Antibody Fv variants against Schizosaccharomyces pombe C1783.01

The target was the uncharacterized FAD-binding protein C1783.01 from Schizosaccharomyces pombe.

Target sequence, possibly a single domain: YGIFAAPILDVRVLTNPGAVKRTYNLCLDISKYPLLEGKDWKIGGSFGIMPPNSDAEVLHLAHLLKIPQHELYVTKVLRTNGGRWPTIWGEDKPRCLYTSLYHIFKWCSDFISKPPTKSLIRLLAEHTLNPVEKSVLLALSDFRQDESYCRICTQSCVTLPDILEAFPSCHPPVDHLISALPQLMPRWYSISNDPSLANKRLEMAFTVQEYHSPNGQSRTGICTGFLEDLALAFLKARHDGSLANKKFTVPMFRGVQQNPFAK

Starting Fv, numbered sequentially along each chain: VH: EVQLVQSGAEVKKPGESLRISCKGSGYTFTEYEMHWVRQAPGQGLEWMGGISPNSGQTGYNYKFKGRVTISADKSISTAYLQWSSLKASDTAMYYCARAHNVGREMNYFDPWGQGTLVTVSS VL: AIQLTQSPSSLSASVGDRVTITCSATRSLSYMHWYLQKPGQSPQLLIYLGSDRASGVPDRFSGSGSGTDFTLKISRVEAEDVGVYYCMQSYQYPWTFGQGTKVEIK

All structures and outcomes here were computed, not measured.

1. Light-chain Leu49Tyr changed a CDR-L2 residue that rested against target Lys236. The mutation was predicted to impair binding severely. No reliable pose emerged, so the cause was uncertain, though a rigid ring may have fitted poorly where leucine met the lysine. The starting design remained the incumbent.

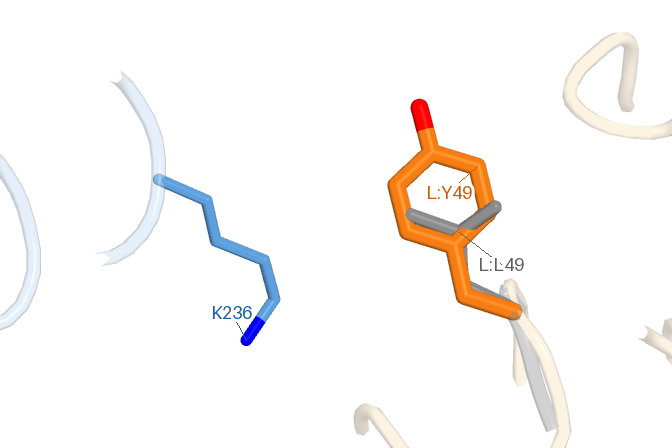
Light-chain Leu49Tyr with target Lys236, the old binder overlaid on the new pose (old side chain gray, new orange, target residues blue). Each close-up shows one of several predicted models, with close polar atoms joined by dashes; the discussion ignores those that don't recur across predictions.

2. Heavy-chain Tyr108Phe altered a CDR-H3 residue that hydrogen-bonded to target His239. Predicted affinity worsened sharply, and the mutation was dropped. The Fv could not be placed with confidence. Phenylalanine lacks the hydroxyl and offers nothing in its place, which may explain the loss.

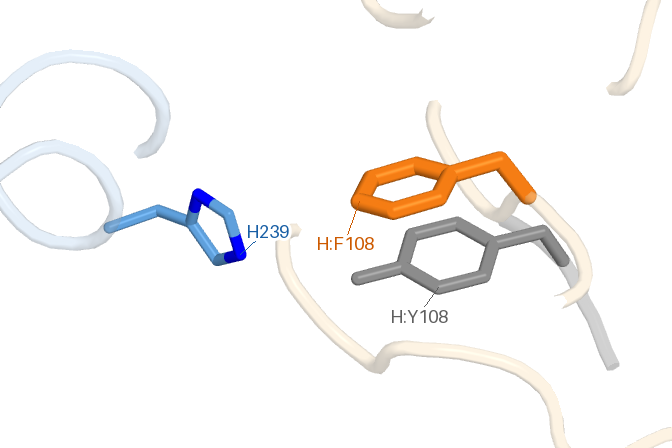
Heavy-chain Tyr108Phe with target His239.

3. Heavy-chain Tyr108Trp replaced the same hydrogen-bond partner of target His239. Against the incumbent it ranked better, and it was carried forward. Tryptophan packed against the histidine without the hydrogen bond, so its broad indole presumably compensated with more surface than phenylalanine could supply.

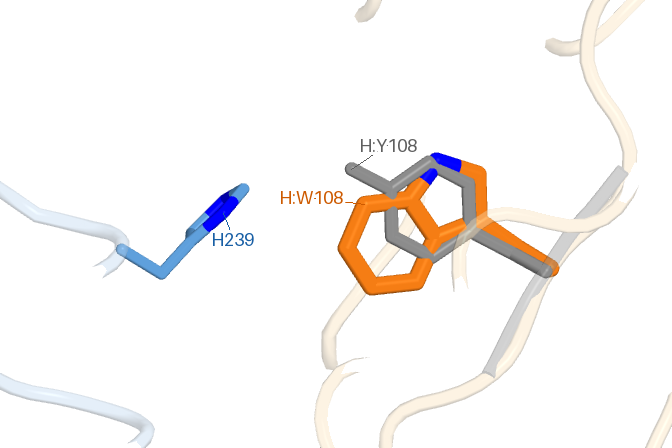
Heavy-chain Tyr108Trp with target His239.

4. Heavy-chain Val102Leu lengthened a CDR-H3 side chain lying against target Leu235 and His239. In silico it looked like an upgrade, and it joined the incumbent. Leucine kept both helical partners, while light-chain Tyr48 gained packing and a hydrogen bond with target His239, and the heavy-chain Arg104 backbone hydrogen-bonded to target Tyr24. The extra reach may have seated the loop better.

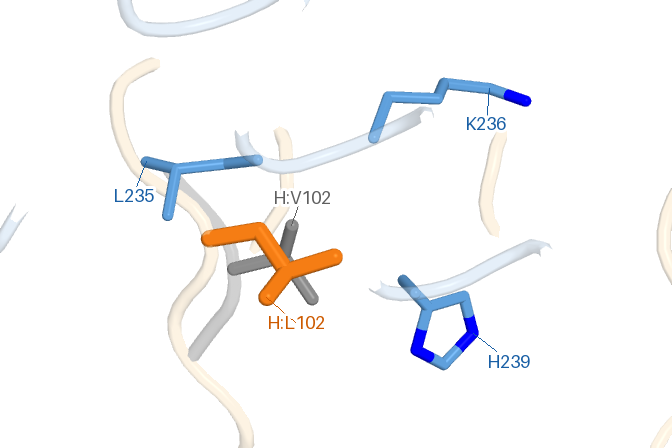
Heavy-chain Val102Leu with target Leu235, Lys236 and His239.

5. Heavy-chain Gly59Ala added a methyl group in CDR-H2, where glycine only grazed target Pro17 and Gly18. It greatly weakened predicted binding and was not kept. Alanine and heavy-chain Ser52 both packed against target Pro17, and heavy-chain Ser55 hydrogen-bonded to target Asn16. However, heavy-chain Arg104 lost its contacts with target Tyr24 and Glu228, moving its salt bridge to target Glu210. The methyl may have nudged the Fv into a poorer fit despite the new contacts.

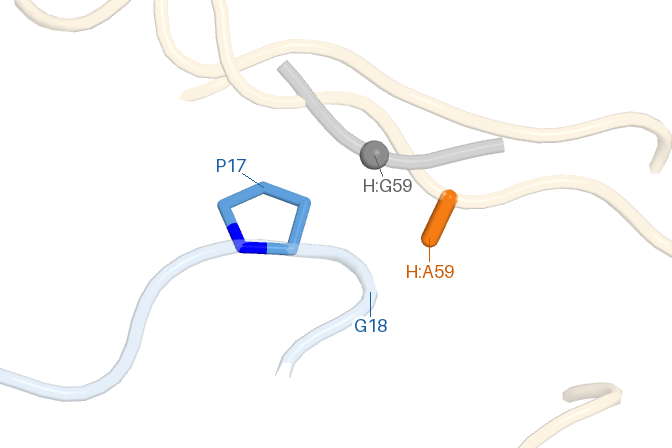
Heavy-chain Gly59Ala with target Pro17 and Gly18.

6. Heavy-chain Gly59Leu + Met106Asn changed that glycine and a CDR-H3 methionine that lay against target Leu232 and Lys236. Computed affinity fell steeply, so the incumbent stayed. There was no dependable pose. Crowding at heavy-chain position 59 would fit step 5, but neither mutation was tested alone.

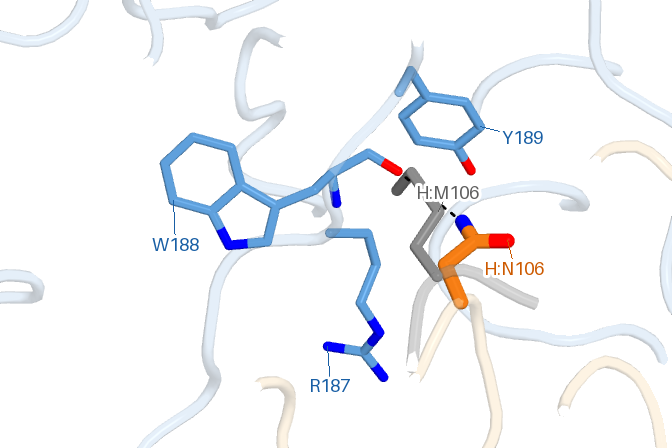
Heavy-chain Met106Asn with target Arg187, Trp188 and Tyr189, the old binder overlaid on the new pose.

7. Heavy-chain Met106Ala + light-chain Tyr93Met shortened the same methionine and replaced a CDR-L3 ring that covered target Pro17 and Gly18. The pair ranked far below the incumbent and was discarded. Its placement was uncertain, but losing packing on both the target's helix and its loop was a plausible cause.

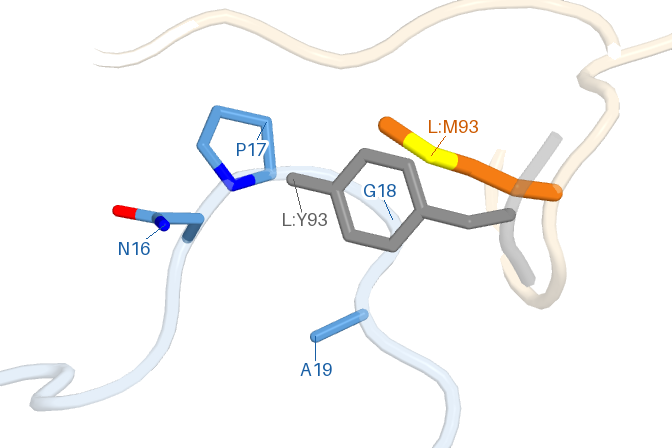
Light-chain Tyr93Met with target Asn16, Pro17, Gly18 and Ala19.

8. Heavy-chain Gly59Met + Met106Tyr enlarged both the residue near target Pro17 and the one on target Leu232 and Lys236. In silico this looked like a major downgrade, and the incumbent stood. No trustworthy pose resulted. Bulk in place of the glycine was again a suspect, although the tyrosine could have contributed.

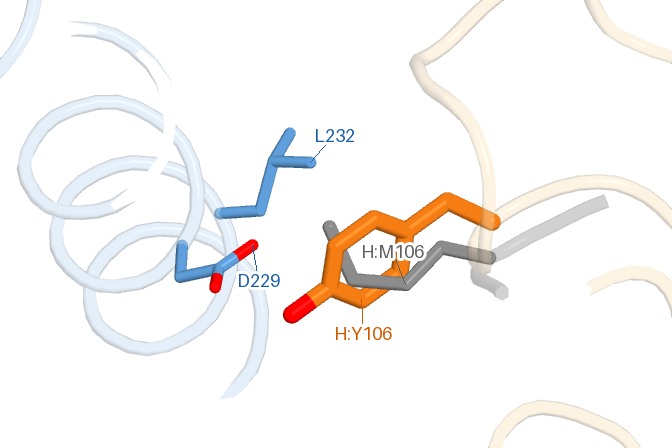
Heavy-chain Met106Tyr with target Asp229 and Leu232, the old binder overlaid on the new pose.

9. Heavy-chain Glu33Tyr + Met106Gln changed a CDR-H1 glutamate touching target Pro17, along with the methionine on target Leu232 and Lys236. The pair was predicted to improve binding and was carried forward. Tyrosine still packed against target Pro17 and hydrogen-bonded to the backbone of target Thr15. Glutamine gave up target Lys236 but stayed against target Leu232 and hydrogen-bonded to its backbone. Light-chain Tyr91 gained a hydrogen bond to target Glu210, while light-chain Tyr48 lost target His239. Combining packing with backbone hydrogen bonds likely helped, though this step could not divide the credit.

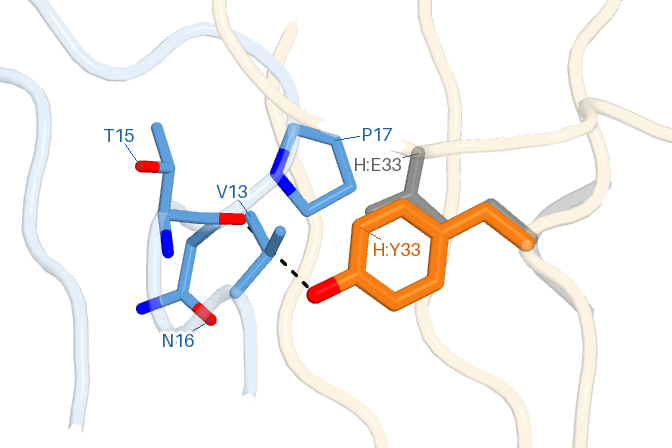
Heavy-chain Glu33Tyr with target Val13, Thr15, Asn16 and Pro17.

10. Heavy-chain Gln57Leu replaced a CDR-H2 residue that leaned on target Asn16. Predicted affinity slipped slightly, so glutamine stayed. Leucine made the same contact, leaving the difference unexplained, though an amide may better suit a polar neighbour.

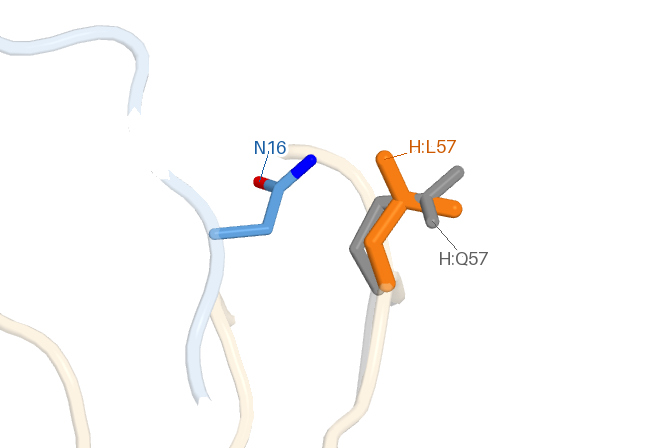
Heavy-chain Gln57Leu with target Asn16.

11. Heavy-chain Tyr33Glu + Leu102Phe reverted the tyrosine on target Thr15 and Pro17 and enlarged the leucine on target Leu235 and His239. Relative to the incumbent it ranked far worse and was set aside. The pose changed: glutamate had no stable contact, and phenylalanine lay on another patch, including target Pro115, Cys153 and Val158. A lost anchor, an oversized ring or both may have disfavored the original site.

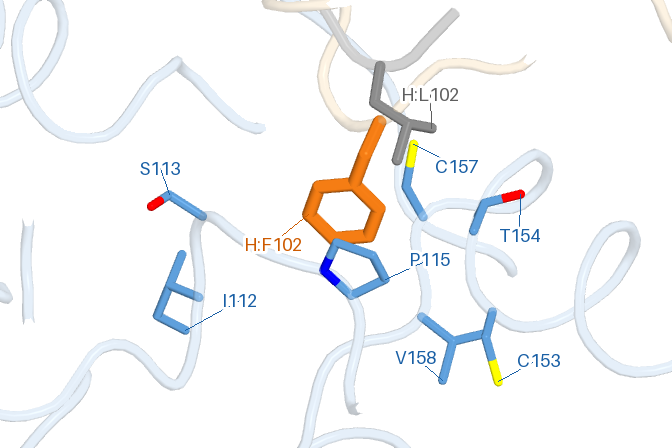
Heavy-chain Leu102Phe with target residues including Ser113, Pro115, Cys153 and Val158, the old binder overlaid on the new pose.

12. Heavy-chain Tyr33Glu + light-chain Tyr31Thr paired that reversion with a change to a CDR-L1 residue that just brushed target Lys236. Modelling suggested a large downgrade, and neither was kept. Threonine made no stable contact, while glutamate touched target Asn16 and Pro17 without bonding to Thr15. Heavy-chain Gln57 gained hydrogen bonds with target Asn16 and heavy-chain Asn101 met target Pro17, but light-chain Tyr91 lost target Glu210. The heavy-chain tyrosine seemed the costlier loss, since it had been more involved in the interface, but neither mutation was tested alone.

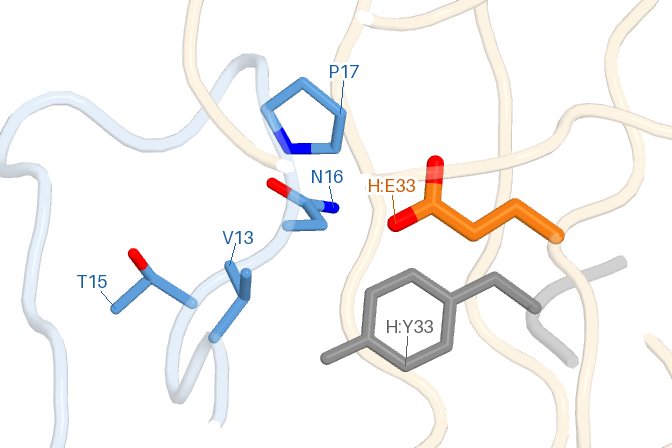
Heavy-chain Tyr33Glu with target Val13, Thr15, Asn16 and Pro17.

13. Heavy-chain Tyr33Glu + Trp108Lys put charged residues where rings had met target Pro17 and His239. This badly impaired predicted binding, and the incumbent held. No convincing pose was found, perhaps because two aromatic contacts had gone at once.

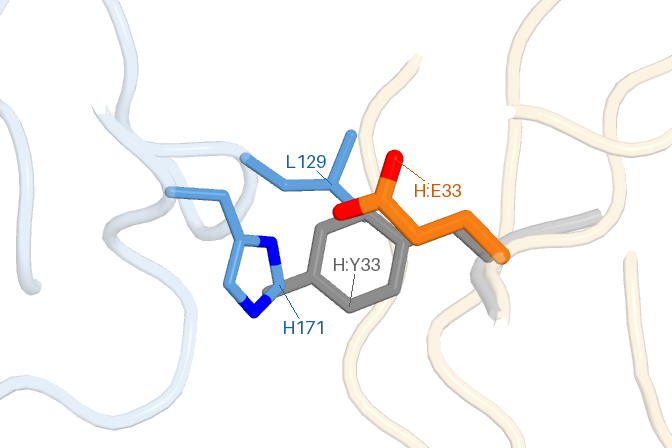
Heavy-chain Tyr33Glu with target Leu129 and His171, the old binder overlaid on the new pose.

14. Heavy-chain Tyr33Glu + Gly59His changed two residues facing the target's Thr15 to Gly18 loop. Modelled affinity dropped heavily, and the pair was rejected. The pose was too uncertain to interpret, but earlier steps suggested both lost tyrosine contacts and crowding at the glycine.

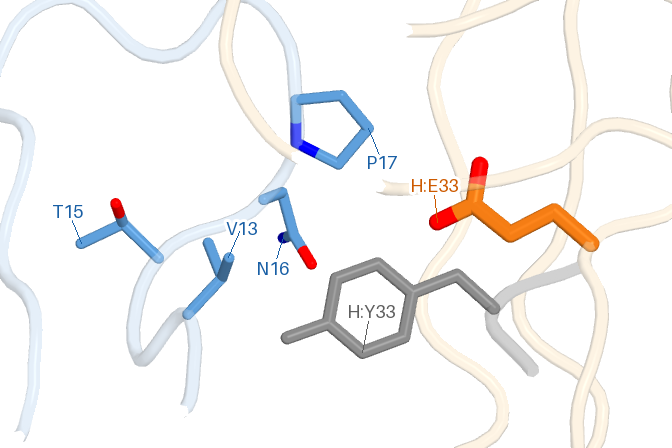
Heavy-chain Tyr33Glu with target Val13, Thr15, Asn16 and Pro17.

The best design came from step 9 and ranked far above the start, with a confidently predicted interface. It carried heavy-chain Glu33Tyr + Val102Leu + Met106Gln + Tyr108Trp and an unchanged light chain.

Final sequence: VH: EVQLVQSGAEVKKPGESLRISCKGSGYTFTEYYMHWVRQAPGQGLEWMGGISPNSGQTGYNYKFKGRVTISADKSISTAYLQWSSLKASDTAMYYCARAHNLGREQNWFDPWGQGTLVTVSS VL: AIQLTQSPSSLSASVGDRVTITCSATRSLSYMHWYLQKPGQSPQLLIYLGSDRASGVPDRFSGSGSGTDFTLKISRVEAEDVGVYYCMQSYQYPWTFGQGTKVEIK

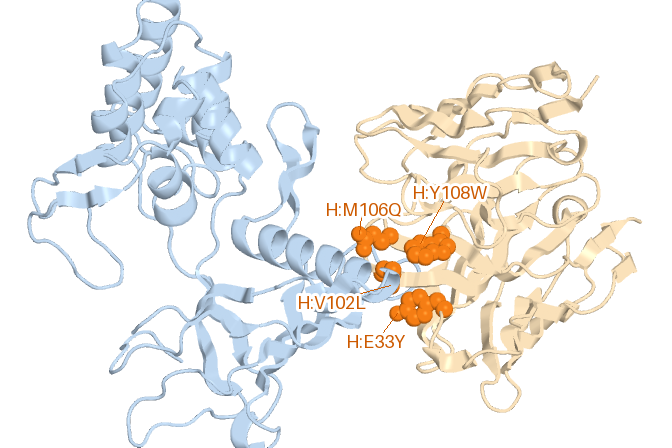
The final complex, with the target pale blue, the binder pale orange and side chains that differ from the start as orange spheres.

The predictions favored a binder that gripped both the target's Glu228 to His239 helical stretch and its Thr15 to Gly18 loop. On the helical side, they favored heavy-chain residues offering a broad aromatic at 108, a medium aliphatic at 102 and, less certainly, a glutamine able to pack and hydrogen-bond at 106. Heavy-chain Arg104, never varied, supplied a salt bridge to target Glu228, and light-chain Leu49 covered target Lys236. On the loop, they favored tyrosines at heavy-chain 33 and light-chain 93, both judged only through paired mutations, and slightly preferred glutamine to leucine at heavy-chain 57.

They disfavored tyrosine at light-chain 49, phenylalanine at heavy-chain 108, and every variant that replaced heavy-chain Gly59 or restored heavy-chain Glu33.